# Interface swaps in an antibody Fv against a DNA topoisomerase

The target was a DNA topoisomerase from Bacillota, possibly a single domain of it.

Target sequence: MQDVEKASETIEKVNVPDEVSDVVCDKCGAMMVYKMGRFGKFLACPNFPECRNTKAIVEKINVPCPKCGAALIKRKTKRGKVFYGCEKYPECDFVSWDMPSGENCPKCGAIMVNKVGPRGKYVACSNKDCGYIERSVKKGTENDVEK

Starting Fv, numbered sequentially along each chain: VH: DVQLQESGPSLVKPSQTLSLTCSVTGDSVTKNEWSWIRKFPGNRLEYMGFVQPAGFLAYNPSLKSRISITRDTSKNQYYLDLNSVTTEDTATYYCANGDGDYWGQGTLVTVSA VL: DIVLTQSPATLSVTPGNSVSLSCRASQSVDDDLHWYQQKSHESPRLLIKYATERVSGIPSRFSGSGSGTDFTLSINSVETEDFGMYFCQQDYSLLYTFGGGTKLEIK

Backbone model:
Amino acid sequence: MQDVEKASETIEKVNVPDEVSDVVCDKCGAMMVYKMGRFGKFLACPNFPECRNTKAIVEKINVPCPKCGAALIKRKTKRGKVFYGCEKYPECDFVSWDMPSGENCPKCGAIMVNKVGPRGKYVACSNKDCGYIERSVKKGTENDVEK
Amino acid sequence: DVQLQESGPSLVKPSQTLSLTCSVTGDSVTKNEWSWIRKFPGNRLEYMGFVQPAGFLAYNPSLKSRISITRDTSKNQYYLDLNSVTTEDTATYYCANGDGDYWGQGTLVTVSA
Amino acid sequence: DIVLTQSPATLSVTPGNSVSLSCRASQSVDDDLHWYQQKSHESPRLLIKYATERVSGIPSRFSGSGSGTDFTLSINSVETEDFGMYFCQQDYSLLYTFGGGTKLEIK
């Protein structure tokens, strides 16, 4: 009759302290901690609720916006789906559900995007009607014989 | 308890900027997704855009060059600016949270010479 | 751009009868489809979220079904306070869209 409550108490005992960042809270001076929210990772003051300060974490990726050349930002919908948008939004309205590879499709000219499949990572055309997949020797064609 | 309330002018002349304020209580404009939606005469709803906690924006493509959504954390408000309005922008304007379970009462804005 | 097509545009019903309202998406939205009611001079009211989840405080005569592209809102034994507009809305893909609405009116 009491097994559910004991399982809940066990879960509480394994809580891990939040990871401390190197960012100082500009309201109270404490070192801010990382928190995971619905819209992604953010910084929060550990003195909550006495100090409610938070800071957004802007995650730039190492691929330029294929439309304008500015940085791309990793974003998250309210449903938790990851997508990528241009930092110059709204002046540049580029968005993509998949991370752009930095290349254009040789068959149709659409952007190429990174994918994860059963055999690992690969690069594919973002145009569903094209279906082109990169078959180059980059990450997925390592020759075991040359070891 | 989350509450939202729109405020701003009820009449705007063509070519001007429509500016509205949403006042939020019970939640933070920097910790949730906040939206603007409008209802045209004839009962058509249009999702205009939203702002997320990091300041990330998404706008309806039909409005992209005319729309701006901003926030003021000290007042716990967020704003809609719609530039270069025409009579086609006459509508009731709503603010809402991202999940759609809290809405303001709506404000009718008429665009007329 | 995901187009949501609602049918019928108008549905006349005698109170006490049951009705079904249809929403069809131009591409799959999984279960990211929500139903709103809007009565005259009121703000939209969320009834059903994620296709099937009735929001707290919504009467049990309202129910939702479907997934992917075909969705239905059912009202069992319509009451006089149920007359008004009904909209489906998707938040599967940016930017979010509403259906054109179904007007539920007294026969």

All structures and binding effects below came from computation, and none was measured.

1. Entry for heavy-chain A58S + light-chain S93I. Predicted outcome: a gain of affinity over the starting design. Heavy-chain Ala58 had only grazed target Tyr89, whereas serine packed against it and added a hydrogen bond. Light-chain Ser93 had just reached target Trp97, while isoleucine lay across the hydrophobic patch of Phe83, Val95 and Trp97. Light-chain Tyr92 also came to rest on that tryptophan. Either swap may have outweighed the loss of heavy-chain polar contacts to target Arg75, Lys76 and Asp93. This mutant became the reference, the design on which further swaps were made.

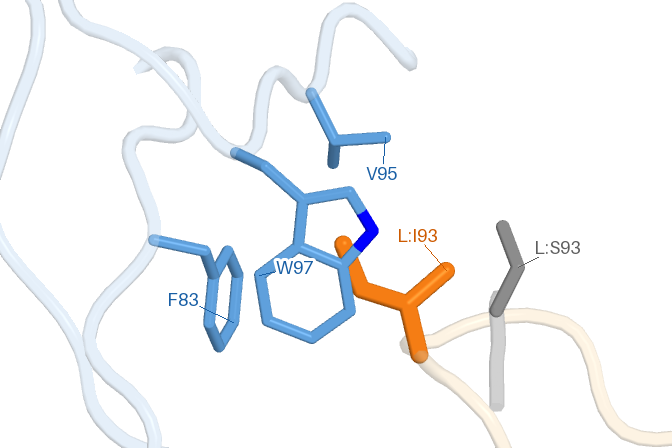
Light-chain S93I by target Phe83, Val95 and Trp97, with the old binder laid onto the new pose, the old side chain gray, the new one orange and target residues blue. In every panel, a dashed line is a polar contact in that particular model; only those that persist from model to model count as bonds in the text.

2. Light-chain Y92F + I93G, when placed in the reference, left predicted binding about where it was. Position 92 gave up its hydrogen bond and packing with target Trp97, and glycine at 93 nearly vacated the hydrophobic patch. New packing may have compensated: heavy-chain Phe56 and Leu57 met target Phe83 and Pro90, respectively, and light-chain Leu94 reached target Trp97. Neither swap was kept.

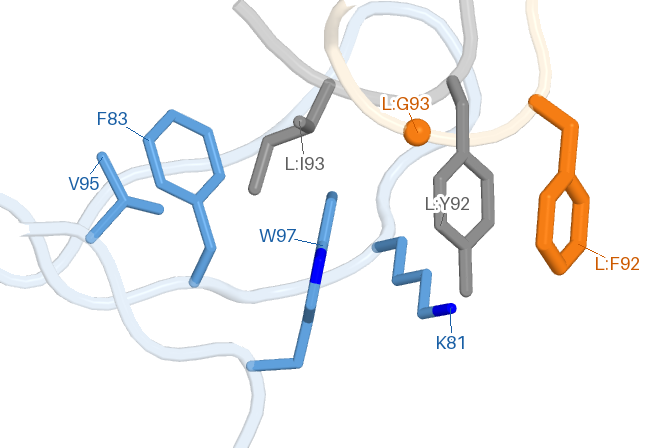
Light-chain Y92F + I93G beside target Lys81, Phe83, Val95 and Trp97.

3. In the heavy-chain D99N + light-chain L95P mutant, modelled recognition of the target was far poorer. In the reference, heavy-chain Asp99 formed a salt bridge with target Arg38, and light-chain Leu95 only brushed target Tyr89. The mutant could not be placed reliably, so its contacts were unknown. Removing the charge or constraining CDR-L3 with proline could each have been responsible. The reference stood.

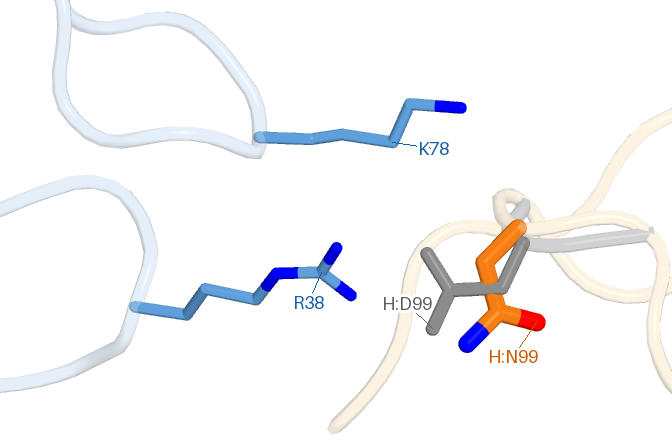
Heavy-chain D99N near target Arg38 and Lys78, with the mutant laid onto the reference pose.

4. As a mutant of the reference, heavy-chain V29I + L57V was a stronger predicted binder. Position 29 made no lasting target contact with either side chain. Leu57 in CDR-H2 had skimmed target Arg75 and Tyr89, while the shorter, branched valine packed against target Pro90. Neighbouring heavy-chain Phe56 exchanged target Ile73 for Tyr89. A closer fit to that target loop was a plausible cause, although an indirect effect of heavy-chain Ile29 could not be excluded. Both swaps entered the reference.

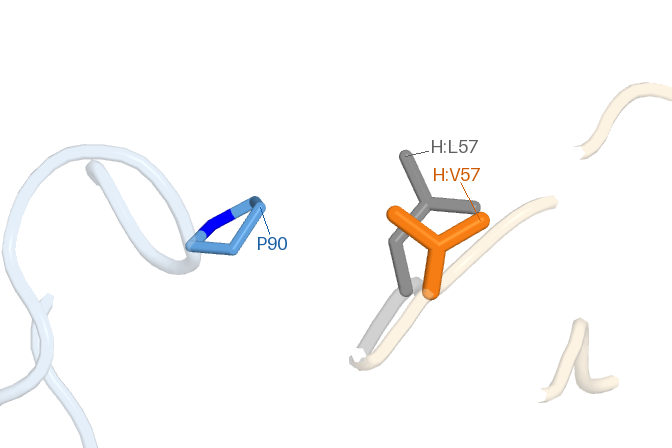
Heavy-chain L57V beside target Pro90.

5. Between the reference and the heavy-chain D99N + light-chain L94M mutant, the better predicted binder was the reference, by a wide margin. Methionine kept the leucine's contacts with target Phe83 and Tyr89 and extended to Arg75 and Val95. Neutral heavy-chain Asn99, however, lost the salt bridge to target Arg38 and merely grazed Lys78. A second large loss involving D99N suggested that the charge mattered more than added packing, though that swap was never tested alone. Both were dropped.

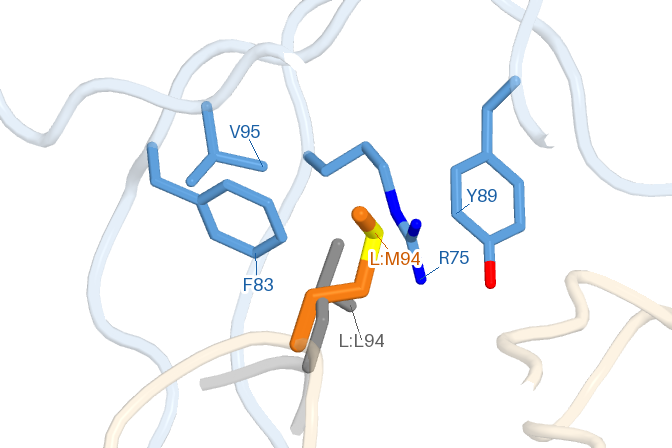
Light-chain L94M among target Arg75, Phe83, Tyr89 and Val95.

6. Computed binding strength for heavy-chain S28E + A54Y seemed level with the reference. Ser28 in CDR-H1 had lightly touched target Phe48 and Arg52, and glutamate packed against Phe48. Tyrosine at heavy-chain 54 kept the alanine's contact with target Ala56 and added Phe42 and Lys55. Both larger side chains found room, but the contacts did not explain why no gain followed. The reference was unchanged.

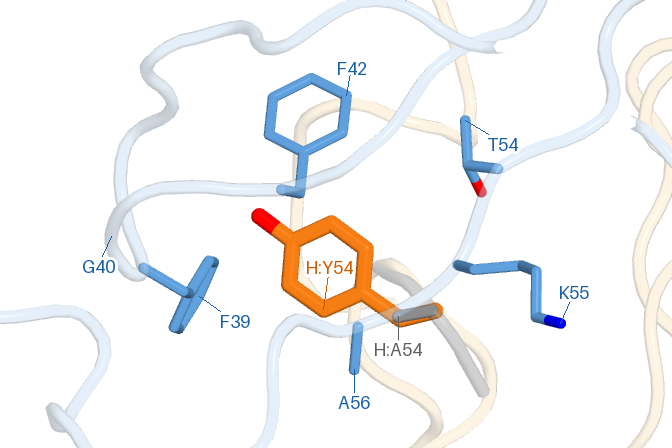
Heavy-chain A54Y with target residues including Phe42, Lys55 and Ala56.

7. Entry for heavy-chain D99Y + light-chain D91E. Predicted outcome: a loss of affinity. Heavy-chain Tyr99 replaced the salt bridge to target Arg38 with a hydrogen bond and lay against both Arg38 and Lys78. Light-chain Glu91 kept the salt bridge to target Lys78, but light-chain positions 91 and 96 both stopped packing on that lysine. The missing charge, a poorer fit of the longer acid, or both may have been the cost. Neither swap was carried forward.

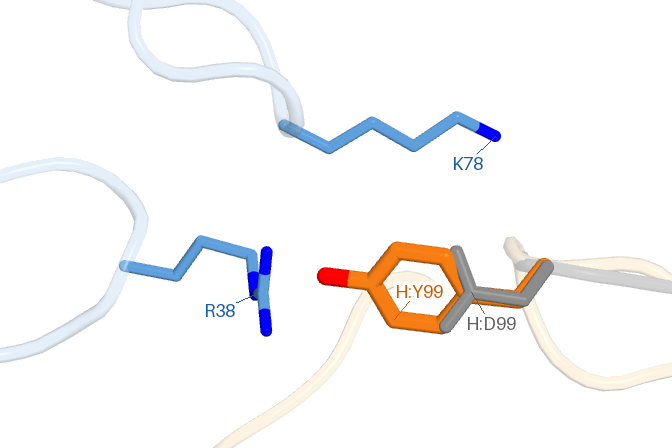
Heavy-chain D99Y beside target Arg38 and Lys78.

8. Heavy-chain V57L + light-chain Y92T, when placed in the reference, shifted predicted binding sharply for the worse. Restoring leucine removed the packing on target Pro90, and heavy-chain Phe56 lost target Tyr89, undoing the contacts gained in mutant 4. Threonine still met target Trp97, though it offered less surface than an aromatic ring. Either change could have contributed, and the reference was retained.

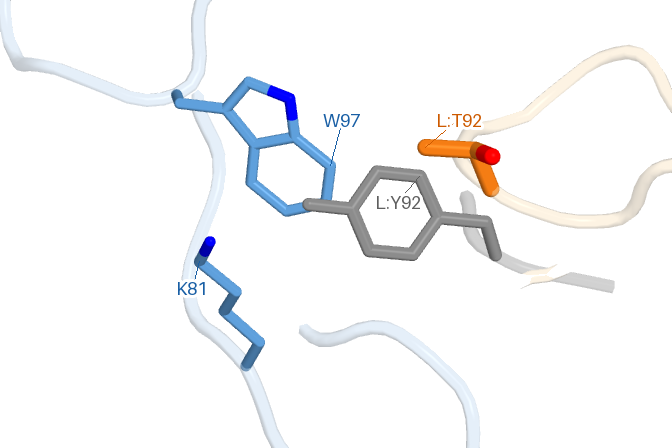
Light-chain Y92T near target Lys81 and Trp97.

9. In the heavy-chain S58K + light-chain Y92W mutant, computed recognition was much poorer. No dependable pose emerged to show what became of the hydrogen bond from heavy-chain Ser58 to target Tyr89, or the packing of light-chain Tyr92 on target Trp97. Both replacements were bulkier, and lysine brought positive charge toward an already basic target surface, so crowding or repulsion was possible. The mutant was set aside.

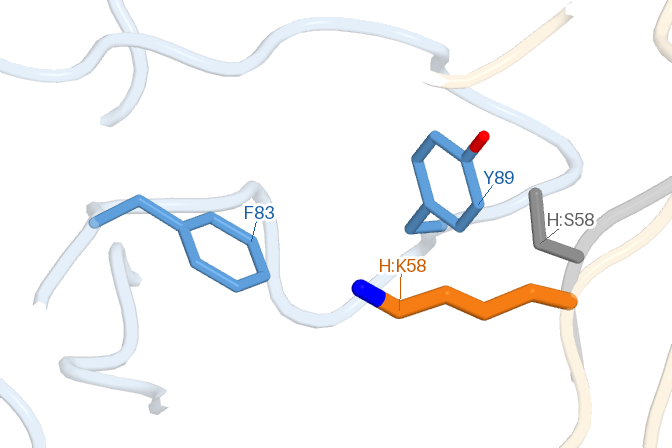
Heavy-chain S58K near target Phe83 and Tyr89, with the mutant laid onto the reference pose.

10. As a mutant of the reference, light-chain L94W + Y96E was a far weaker predicted binder. Tryptophan retained the leucine's contacts with target Phe83 and Tyr89 and added Arg75 and Gly85. Glutamate traded the tyrosine's packing on target Lys78 for a salt bridge. Light-chain Asp91 also stopped packing on that lysine, and heavy-chain Phe56 left target Tyr89. New CDR-H2 contacts with target Phe42, Thr54 and Ala56 did not rescue the mutant. Enclosing the lysine may have mattered more than offering it another acid, or the tryptophan may have displaced its neighbours. Both swaps were discarded.

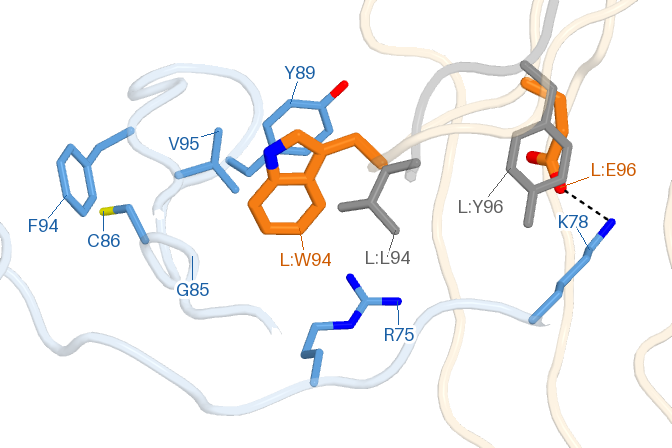
Light-chain L94W + Y96E with target residues including Arg75, Lys78, Gly85 and Tyr89.

11. Of the reference and the heavy-chain S58H + light-chain D32E mutant, the reference was predicted to bind far better. Histidine packed on target Tyr89 without the serine's hydrogen bond. Light-chain Asp32 had bridged target Arg79 and Lys81, whereas glutamate held only Arg79. Despite new CDR-H2 contacts, heavy-chain Glu33 lost its salt bridge to target Lys78, and light-chain Ile93 left target Phe83. Side-chain size apparently mattered at one or both swapped sites. The reference stayed.

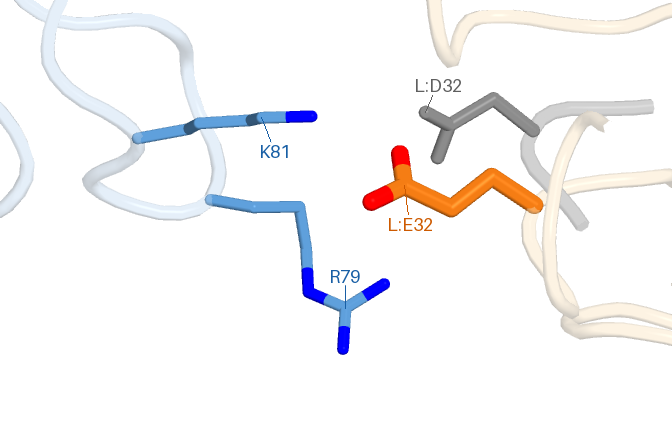
Light-chain D32E beside target Arg79 and Lys81.

12. Modelled binding strength for heavy-chain E33W + light-chain Y92T seemed far lower than for the reference. Heavy-chain Glu33 had packed on target Phe39 and paired with Lys78, an ionic contact that tryptophan could not supply. Threonine again removed the ring facing target Trp97. With no trustworthy pose for the mutant, both explanations remained tentative. Neither swap was adopted.

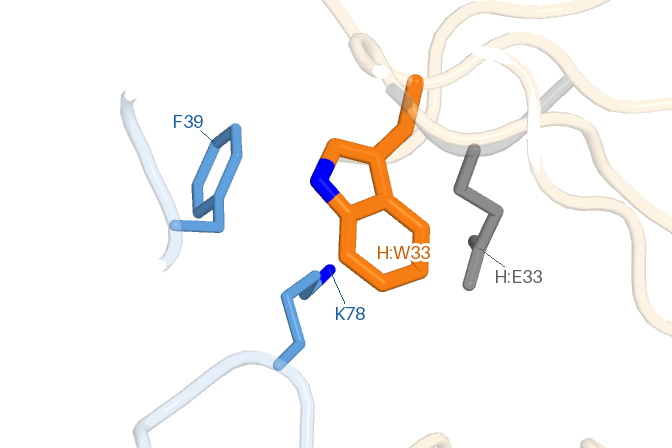
Heavy-chain E33W near target Phe39 and Lys78.

13. Entry for heavy-chain S28G + P53G. Predicted outcome: essentially no change in affinity. Position 28 lost its faint contacts with target Phe48 and Arg52, and position 53 went from packing on target Phe39 to brushing it. Heavy-chain Glu33 gained packing on target Lys78. The two removed side chains seemed to contribute little, unless that gain masked their loss. The reference was kept.

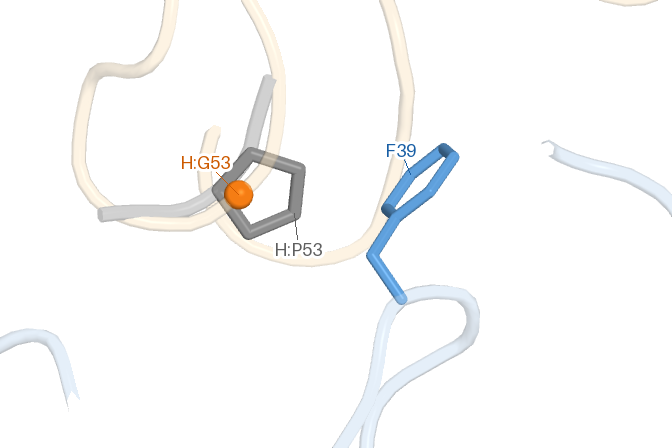
Heavy-chain P53G beside target Phe39.

14. Light-chain Y92K + L95F, when placed in the reference, caused a large unfavorable shift in predicted binding. Lysine still packed on target Trp97 but put its positive charge close to target Lys81, which lost its salt bridge with light-chain Asp32. Phenylalanine lost the leucine's marginal contact with target Tyr89, and light-chain Leu94 also came off that residue. Repulsion was a likely contributor, though the swaps were not separated. Both were dropped.

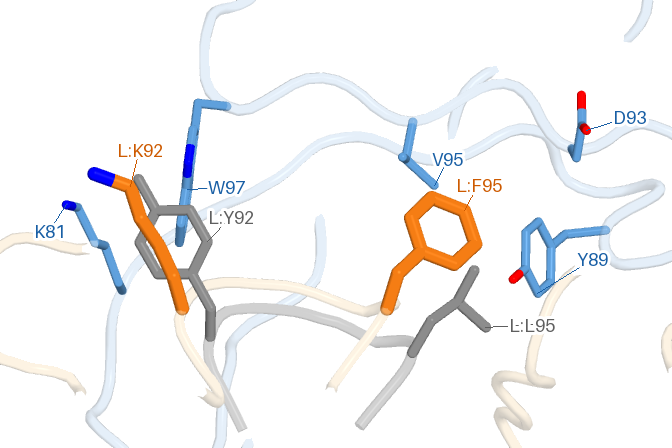
Light-chain Y92K + L95F with target residues including Lys81, Tyr89 and Trp97.

15. In the light-chain D30E + Y92K mutant, predicted recognition was far poorer. Light-chain Asp30 had formed a salt bridge with target Lys81, and light-chain Tyr92 had rested on target Trp97. The new complex was too uncertain to read for contacts. The charge conflict of mutant 14 may have recurred, and the longer acid's share was unknown. The reference stood.

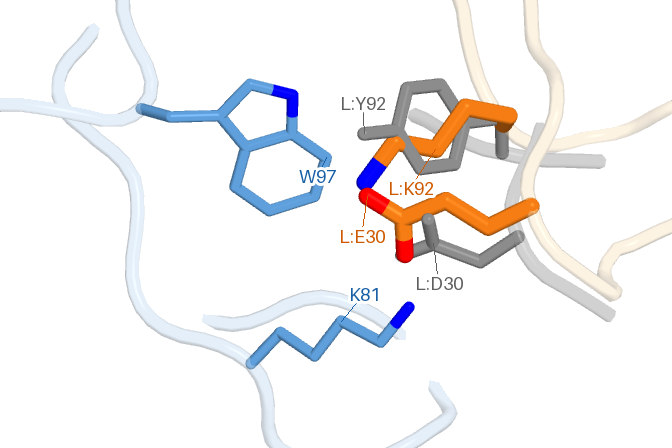
Light-chain D30E + Y92K near target Lys81 and Trp97, with the mutant laid onto the reference pose.

16. As a mutant of the reference, heavy-chain K31F + light-chain Y92F was a stronger predicted binder. Lys31 in CDR-H1 had scarcely reached target Phe39, whereas phenylalanine packed against target Phe42 and Phe48. Light-chain Phe92 preserved the packing on target Trp97, suggesting that the tyrosine hydroxyl was dispensable. The new aromatic cluster was the most visible change, but neither swap was tested alone. Both were carried forward.

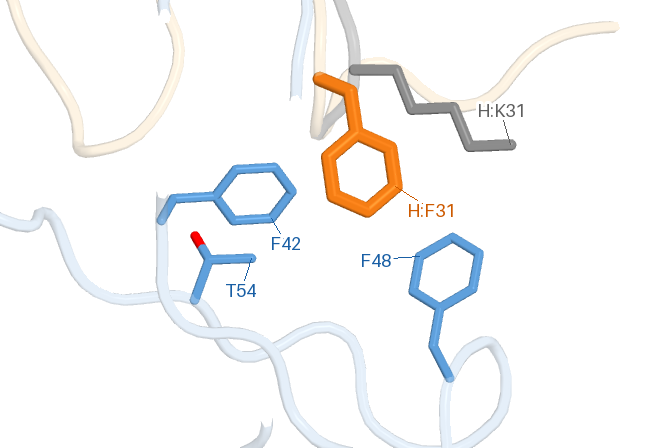
Heavy-chain K31F beside target Phe42, Phe48 and Thr54.

Mutant 16 was the best design overall, with a confidently modelled interface and far better predicted binding than the start. It carried heavy-chain V29I + K31F + L57V + A58S and light-chain Y92F + S93I.

Final sequence: VH: DVQLQESGPSLVKPSQTLSLTCSVTGDSITFNEWSWIRKFPGNRLEYMGFVQPAGFVSYNPSLKSRISITRDTSKNQYYLDLNSVTTEDTATYYCANGDGDYWGQGTLVTVSA VL: DIVLTQSPATLSVTPGNSVSLSCRASQSVDDDLHWYQQKSHESPRLLIKYATERVSGIPSRFSGSGSGTDFTLSINSVETEDFGMYFCQQDFILLYTFGGGTKLEIK

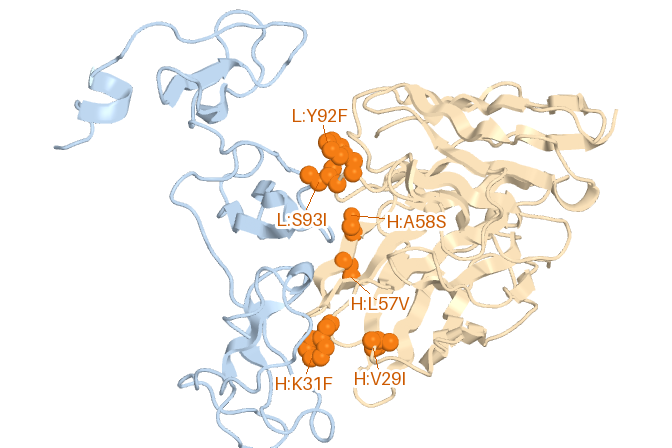
The whole final complex, with the target pale blue, the binder pale orange and side chains that differ from the start as orange spheres.

Against this target, the predictions favored acids facing its basic residues: heavy-chain Asp99 for target Arg38, heavy-chain Glu33 and light-chain Asp91 for target Lys78, and light-chain Asp30, Asp31 and Asp32 for target Arg79 and Lys81. Light-chain Tyr96 and Tyr50 added ring packing along target Lys78 and Arg79, respectively.

Around those charges, they favored fitted, mostly hydrophobic side chains. On the heavy chain, these were an aromatic ring at 31 for target Phe42 and Phe48, a compact valine at 57 for target Pro90, and a small hydrogen-bonding serine at 58 for target Tyr89. On the light chain, phenylalanine or tyrosine at 92 and aliphatic residues at 93 and 94 covered target Phe83, Val95 and Trp97, although glycine at 93 was tolerated in one pairing. Heavy-chain 28, 53 and 54 accepted changes with little predicted effect.

The predictions argued against neutralizing heavy-chain 33 or 99, lengthening light-chain acids 30, 32 or 91, enlarging heavy-chain 58 or light-chain 94, removing the rings at light-chain 92 or 96, and placing positive charge near target Lys81. Each of these cautions rested on paired swaps. Extra contacts alone did not reliably improve predicted binding.